Biochemist: The target is dihydroneopterin aldolase, with this sequence: MADDKIILTGMLFYGHHGVTDEEQRLGQRFLVDVELETDTRAAGQRDDITQAVNYAAVYLSTKEVVEGESRRLIEAVAEGIASRILEEQPVRGARVRVTKPSPPIPGAVLSGAAVEIYRRGEVVGKPQKETLDGEKTTAV

The starting minibinder is: GNDEIASRVGKIIFKSEELDDIRFWLLRKLSSLSEEEQDEFFEEAAEILDNYDDEEIVEKLEELKEND

Here is the predicted structure of the unmutated complex.
């Protein structure tokens, strides 16, 4: 089965997330990496852009979350990114890593502090018992 | 507002990891101030931001750090 991914790596944004009010006021750089689980075969074999995940749109949605409303936790930032991607893109899952490259830990010597999450898309392939795709909420 | 001024200061001192000492000093300085004192700090910073380029702003922040 396809274990294909679309990967956006090293996306750098300036955001205002942090535990303290001062950290939120000053802001800092956040590094985001995203892996999207999707079957890329149809798009690749046919050179068909309509079958491809729009990773430019993924970049922009990620930017909007990171540069948007302040959150206290990078866990919340990661959740917001994953939620936007899964809502907007036809992917089976999204892995999101959010890193503070210069976390405000006095005296610390490290390359960053990060969270990484994985969230599965709401439509999980069930080849047998096919429940109504999305119909249980909106089509209803 | 003062949050926009704080963001401008942050963007300047976050341009390089070499400025992390100024950033950490500023975070500690602000945490020691009341909300009104922080507002006064950023109101004064706004005048500096309007009159100086980024390099000069870094130099003035370094002077403040050394005098603290």
């Amino acid at each position: 089965m396809a274990d294909d991914k679309i990967i956006l790596t090293g996306m750098l944004f300036y955001g205002h997330h942090g535990v303290t009010d001062e950290e939120q006021r000053l802001g800092q750089r956040f590094l985001v990496d995203v892996e999207l689980e999707t079957d890329t075969r149809a798009a690749g074999q046919r050179d068909d852009i309509t079958q491809a995940v729009n990773y430019a749109a993924v970049y922009l949605s990620t930017k909007e979350v990171v540069e948007g409303e302040s959150r206290r936790l990078i866990e919340a930032v990661a959740e917001g990114i994953a939620s936007r991607i899964l809502e907007e893109q036809p992917v089976r899952g999204a892995r999101v890593r959010v890193t503070k490259p210069s976390p405000p830990i006095p005296g610390a010597v490290l390359s960053g502090a990060a969270v990484e999450i994985y969230r599965r898309g709401e439509v999980v392939g069930k080849p047998q018992k096919e429940t109504l795709d999305g119909e249980k909420t909106t089509a209803v | 507002g003062n949050d926009e001024i704080a963001s401008r200061v942050g963007k300047i001192i976050f341009k390089s990891e070499e400025l992390d000492d100024i950033r950490f000093w500023l975070l500690r300085k602000l945490s020691s101030l009341s909300e009104e004192e922080q507002d006064e700090f950023f109101e004064e910073a706004a005048e500096i931001l309007d009159n100086y380029d980024d390099e000069e702003i870094v130099e003035k922040l370094e002077e403040l750090k050394e005098n603290d």

Structural biologist: Every structure and binding effect here is computed, not measured in a laboratory.

Biochemist: Are the binder substitutions F14->E, R23->G and E66->D together favourable or unfavourable for binding?

Structural biologist: Favourable, by prediction, so this candidate becomes the parent for further substitutions. In helix 1, E14 keeps the phenylalanine's contact with target Y14 and backbone hydrogen bond to target R29, but leaves target G27 and Q28 and lies near the like-charged target E67. In helix 2, G23 gives up a hydrogen bond to the backbone of target S102. Position 66 has no lasting target contact.

The binder shifts: its V9 meets target L26, and its I13 and S16 gain backbone hydrogen bonds to target R29, while bonds to target Y14 and H16 disappear. The new seating may explain the gain, but no single substitution can take credit.

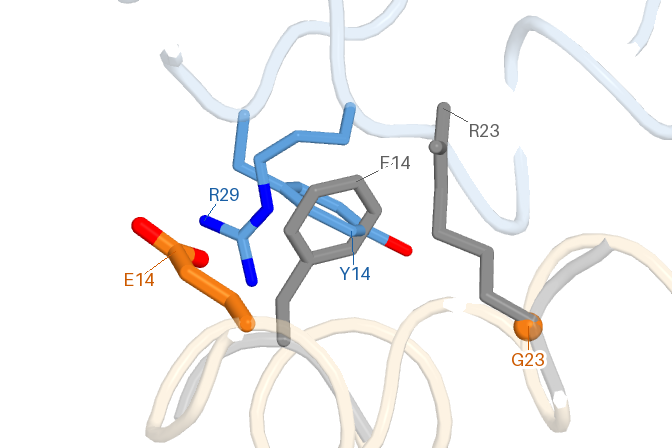
F14->E and R23->G near target Y14 and R29, with the old binder laid onto the new pose, old side chains gray, new ones orange and target residues blue. Throughout, dashed lines are the polar contacts of just the one model drawn; the text goes by what most predictions agree on, which may be fewer bonds.

Biochemist: So if I introduce L27->M, does binding go down?

Structural biologist: Yes, predicted binding drops sharply. Binder L27, in helix 2, nestles against target E22, E23, L26 and Q28. With methionine, the binder cannot be placed reliably, which suggests that this spot needs leucine's compact, branched shape.

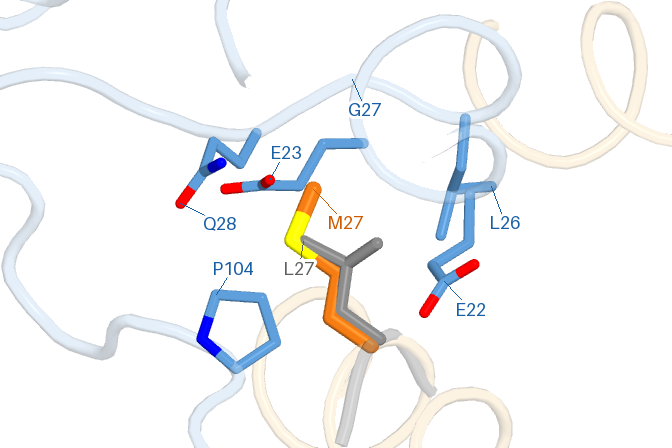
L27->M laid onto the parent's pose, near target E22, E23, L26 and Q28.

Biochemist: Does binding survive S16->D intact?

Structural biologist: Yes, and it is predicted to improve, so D16 is carried forward. This binder loop position loses its backbone hydrogen bond to target R29 and now only grazes it, while binder E14 is no longer close to target E67. Less repulsion may help, though the contacts offer no firm explanation.

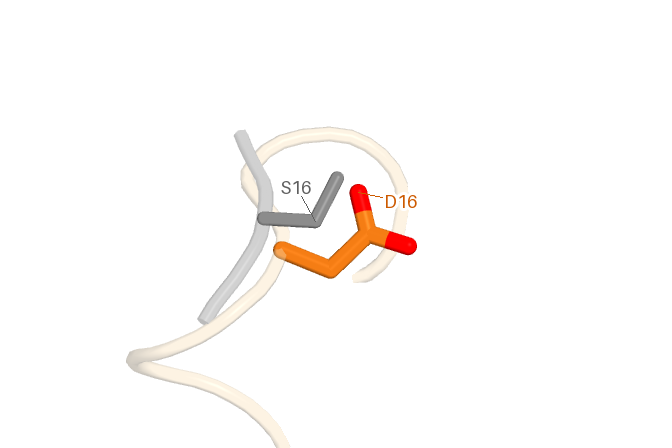
S16->D, with no target residue close enough to be drawn.

Biochemist: Would R28->L strengthen how the binder grips the target?

Structural biologist: No, it greatly weakens the modelled grip. Binder R28, in helix 2, hydrogen-bonds to target S102 and rests on target P104. Leucine touches more of that loop, P104 through P106, but its side chain cannot hydrogen-bond. Binder F24 also loses target P101, and binder S31 its hydrogen bond to target E22.

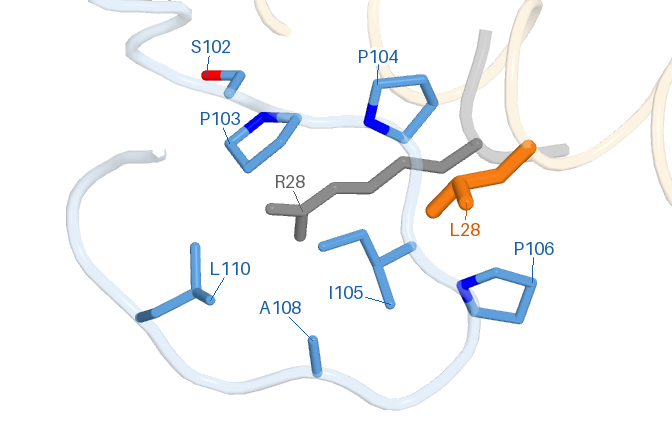
R28->L beside target S102, P104, I105 and P106.

Biochemist: Can the R28->I candidate out-bind the parent?

Structural biologist: No, it is predicted to fall short. Isoleucine makes the same trade as leucine, and binder E14 again approaches target E67. Extra nonpolar contact apparently cannot replace arginine's hydrogen bonding.

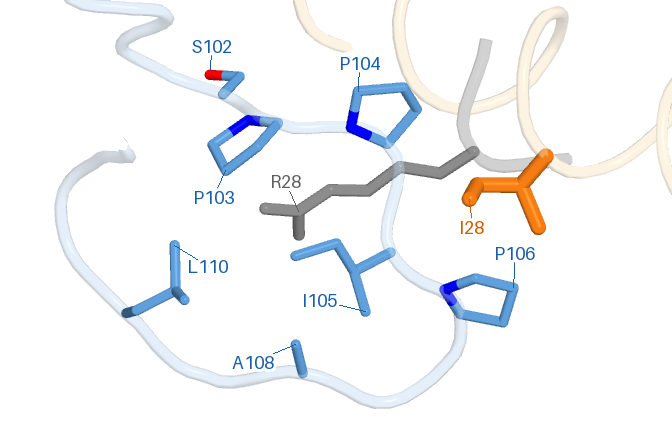
R28->I beside target S102, P104, I105 and P106.

Biochemist: Is the combination A6->W, L26->K and L30->K favourable or unfavourable?

Structural biologist: Strongly unfavourable in the prediction, with no dependable binding arrangement. In the parent, binder A6, L26 and L30 lie against target R25, L26 and E22, respectively. A bulky ring and two new charges may spoil the fit against this target helix, but their effects cannot be separated.

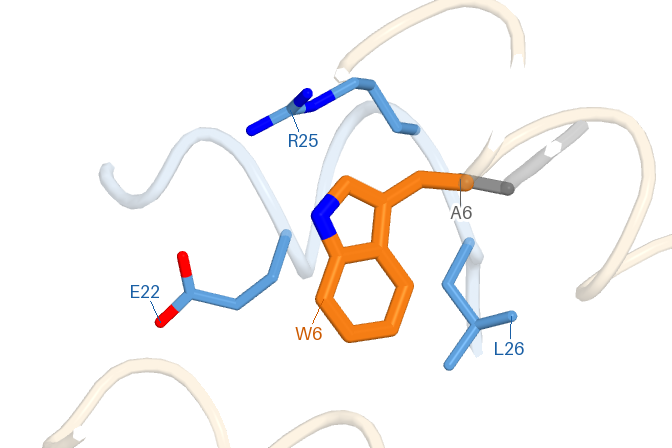
A6->W laid onto the parent's pose, near target E22, R25 and L26.

Biochemist: If I introduce R28->I with Q38->R, does binding go down?

Structural biologist: Yes, computed binding drops. In helix 3, R38 turns a glancing contact with target E22 into a salt bridge. But I28 again lacks the hydrogen bond to target S102, and the new charge pair does not rescue it.

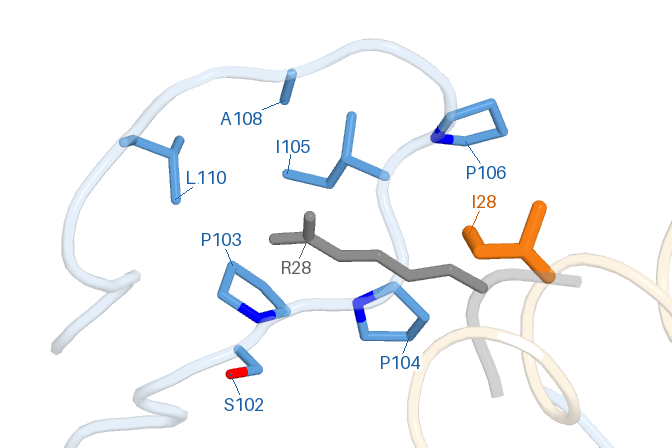
R28->I alongside the target's S102 to P106 stretch.

Biochemist: Does binding survive E17->P and F42->Y intact?

Structural biologist: Yes, and the prediction improves, making this the new parent. Where glutamate only brushes target L12 and R29, P17 settles against R29. Proline often suits the start of a helix, as here in helix 2. Binder position 42 makes no persistent target contact before or after, and binder S31 loses its hydrogen bond to target E22. Either substitution could contribute.

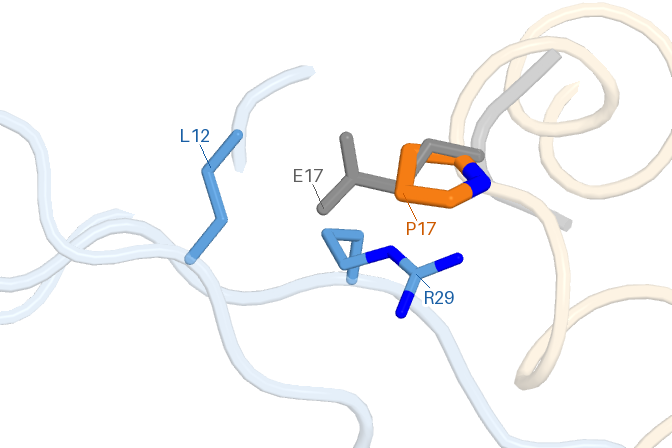
E17->P near target L12 and R29.

Biochemist: Would R28->I strengthen the grip of this parent?

Structural biologist: No, the predicted grip is much weaker. Here binder R28 hydrogen-bonds to the backbone of target P103 and I105 as well as to S102, so there seems to be more to lose. Isoleucine offers only nonpolar contact, and binder I13, P17 and F24 lose their packing against target Y14, R29 and P101, respectively.

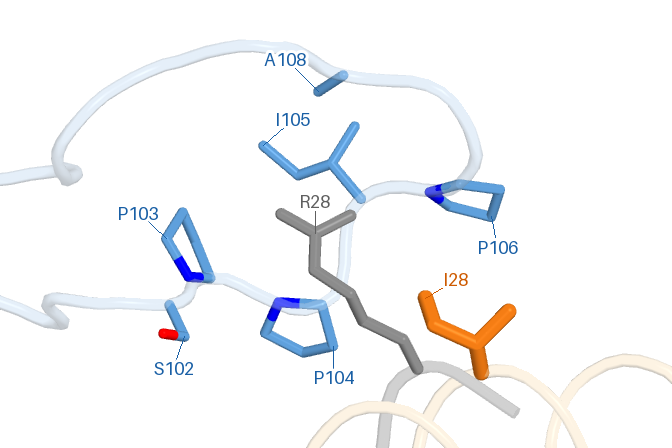
R28->I near target S102, P103, P104 and I105.

Biochemist: Can the V9->I candidate out-bind the parent?

Structural biologist: No, they roughly tie in the prediction, so V9 stays. Both branched side chains reach from helix 1 to target L26, and the extra carbon brings no evident benefit.

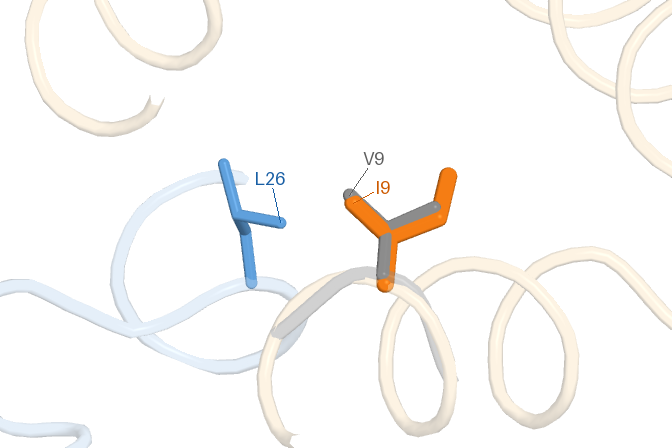
V9->I beside target L26.

Biochemist: Is F24->S favourable or unfavourable for binding?

Structural biologist: It is predicted to be very unfavourable. Binder F24, in helix 2, lays its ring against target P101 and S102. Serine hydrogen-bonds to S102 but gives up that broad surface, and aromatic rings generally pair well with proline. Binder I13 and P17 also lose their packing, and binder R28 its bond to target I105, so the ring may help seat the wider interface.

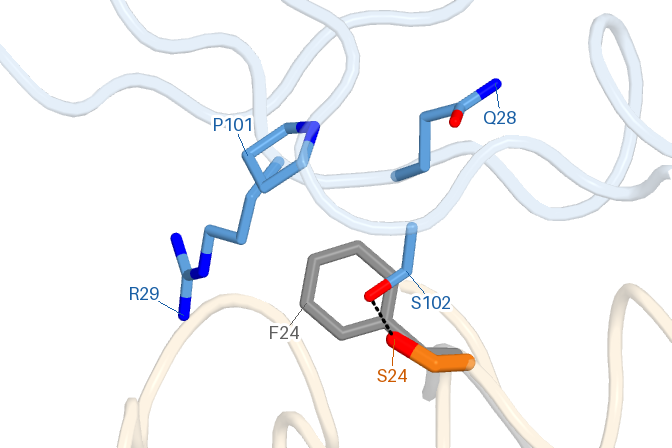
F24->S near target Q28, R29, P101 and S102.

Biochemist: So if I introduce F24->S together with S31->N, does binding go down?

Structural biologist: Yes, predicted binding drops, though less severely than with F24->S alone. Binder S31 only skims the target, whereas the longer asparagine reaches target T20 and P106 and hydrogen-bonds to the backbone of target P104. That may partly compensate for the missing ring.

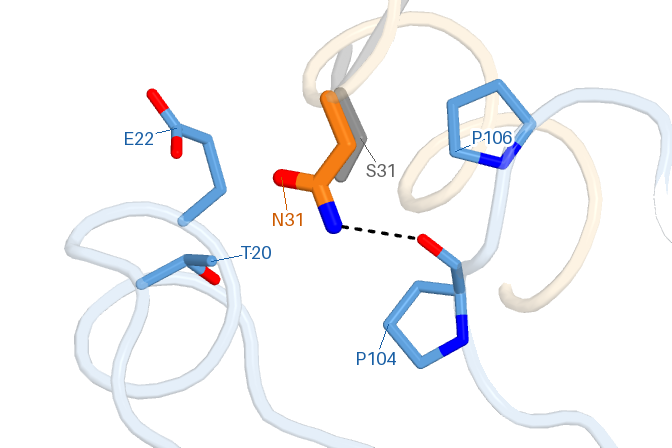
S31->N near target T20, E22, P104 and P106.

Biochemist: Does binding survive F24->S, R28->I and Q38->R intact?

Structural biologist: No, it is expected to weaken greatly. Binder S24 hydrogen-bonds to target S102, but I28 scarcely reaches target P103 and P104. Binder R38 touches target E22 without glutamine's hydrogen bond, and this time forms no salt bridge. Losing both large side chains from the proline-rich target loop is a plausible cause.

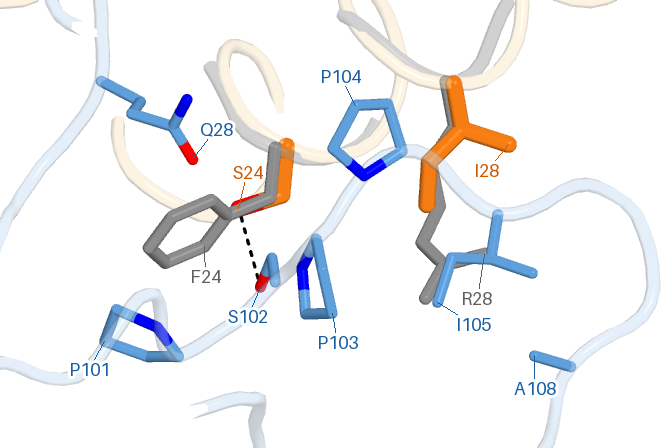
R28->I and F24->S beside target P101 through I105.

Biochemist: Would G10->M strengthen the binder's grip?

Structural biologist: No, the modelled grip weakens markedly. Binder G10, in helix 1, hardly meets target Y14 and L26. Methionine contacts both, and binder L30 gains target L26. However, binder V9 and L26 lose that same target leucine, and binder I13 loses target Y14. Glycine probably lets the helix lie close.

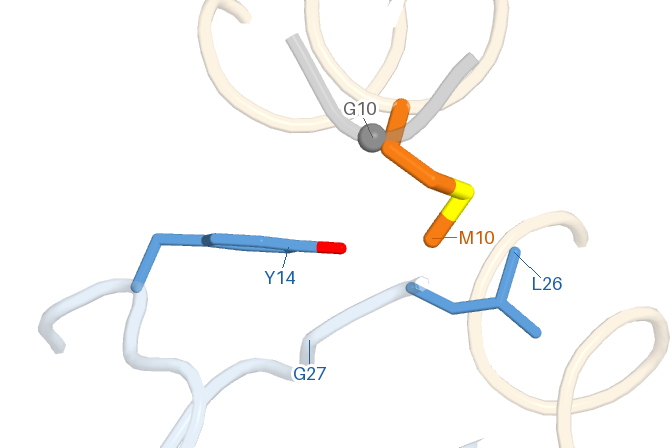
G10->M near target Y14, L26 and G27.

Biochemist: Can a candidate with F24->S, S31->N and E47->D out-bind the parent?

Structural biologist: No, it falls far short in the prediction. Binder S24 hydrogen-bonds to target S102, and N31 to target T20 and the P104 backbone. Yet the packing of binder F24, I13 and P17 is gone, as is binder R28's bond to target I105. Position 47, in helix 3, has no stable target contact, so it is unclear why adding E47->D deepens the loss.

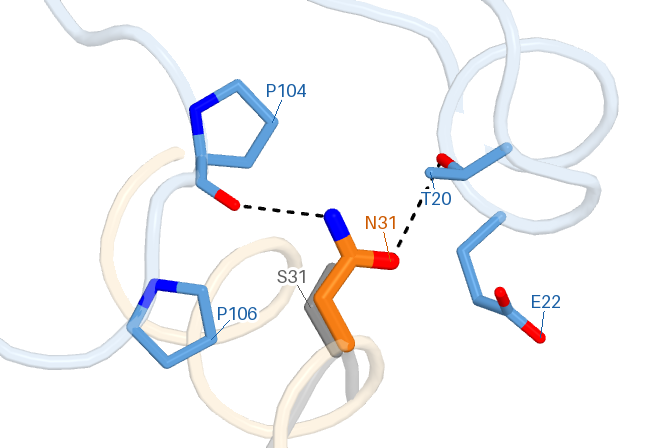
S31->N beside target T20, E22, P104 and P106.

Biochemist: Is L27->Y favourable or unfavourable?

Structural biologist: Highly unfavourable, by prediction. Binder L27 fits among target E22, E23, L26, Q28 and P104, and tyrosine leaves the binder's placement uncertain. As with methionine, a shape mismatch seems likely.

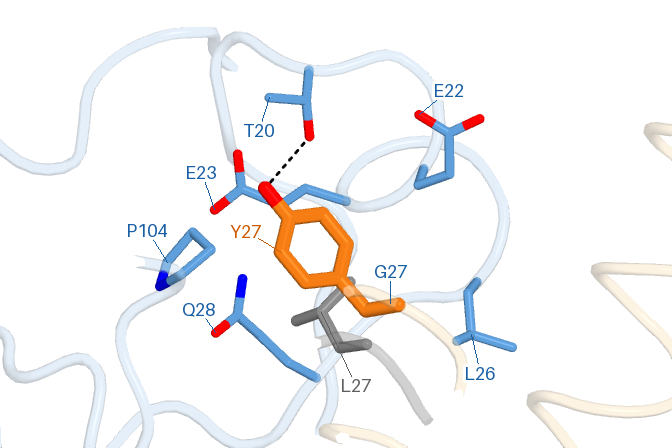
L27->Y among target E22, E23, L26, Q28 and P104.

Biochemist: If I introduce E14->F, restoring the original residue, does binding go down?

Structural biologist: Yes, computed binding drops steeply, and no convincing pose emerges. Binder E14 touches target Y14 and makes a backbone hydrogen bond to target R29, although it sits near target E67 in this parent. Glutamate is preferred in this setting despite that like charge, for reasons the contacts do not reveal.

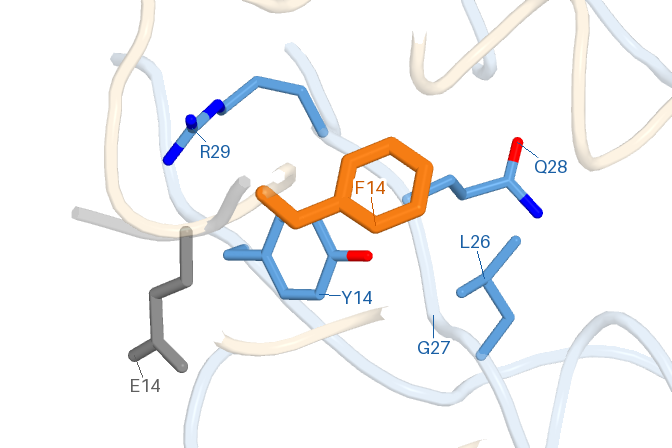
E14->F laid onto the parent's pose, near target Y14, G27, Q28 and R29.

Biochemist: Does binding survive F24->I and R28->K intact?

Structural biologist: No, it is predicted to weaken severely. Binder I24 touches target S102 but misses P101, while K28 rests on target P104 without any of arginine's hydrogen bonds. Binder I13 and P17 lose packing, and the hydrogen bond to target E22 passes from binder Q38 to S31. Preserving nonpolar character and charge seems insufficient, though neither substitution is isolated.

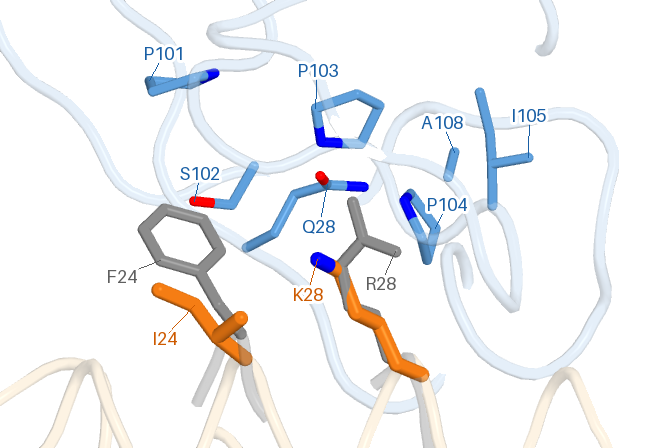
R28->K and F24->I beside target P101 through I105.

Biochemist: Which design comes out best overall?

Structural biologist: The one carrying F14->E, S16->D, E17->P, R23->G, F42->Y and E66->D. It is predicted to bind far better than the start, with a confidently modelled interface.

Its sequence is: GNDEIASRVGKIIEKDPELDDIGFWLLRKLSSLSEEEQDEFYEEAAEILDNYDDEEIVEKLEELKDND

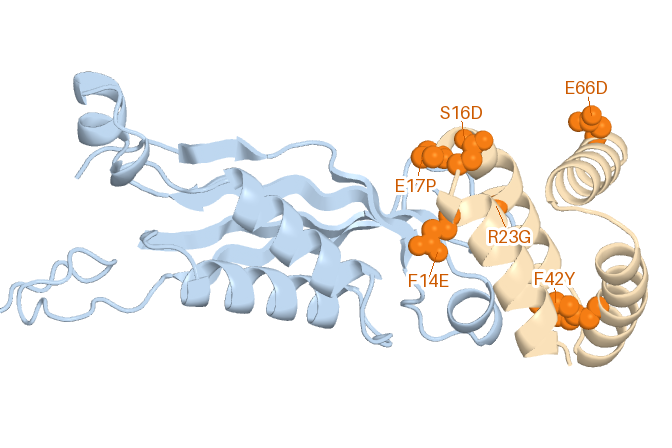
The whole final complex, with the target pale blue, the binder pale orange and side chains that differ from the start as orange spheres.

Biochemist: What does this target want from a binder?

Structural biologist: The predictions favour three anchors on binder helix 2: an aromatic F24 against target P101 and S102, R28 hydrogen-bonding along that same loop, and L27 fitted between the loop and the target's E22 to L26 helix. Along that target helix, binder D3 forms a salt bridge with R25, binder Q38 hydrogen-bonds to E22, and binder A6, V9, L26 and L30 supply nonpolar contact. Isoleucine serves about equally at position 9.

Near target Y14 and R29, they favour a tiny residue at binder position 10, with I13 and E14 providing packing and backbone hydrogen bonds. Binder P17 and the salt-bridging D20 also engage target R29, and aspartate is preferred to serine at binder position 16.

They argue against bulk at binder position 10, phenylalanine at 14 in this setting, serine at 24, methionine or tyrosine at 27, and nonpolar replacements at 28. In these models, a new local contact seldom pays when it costs an established anchor.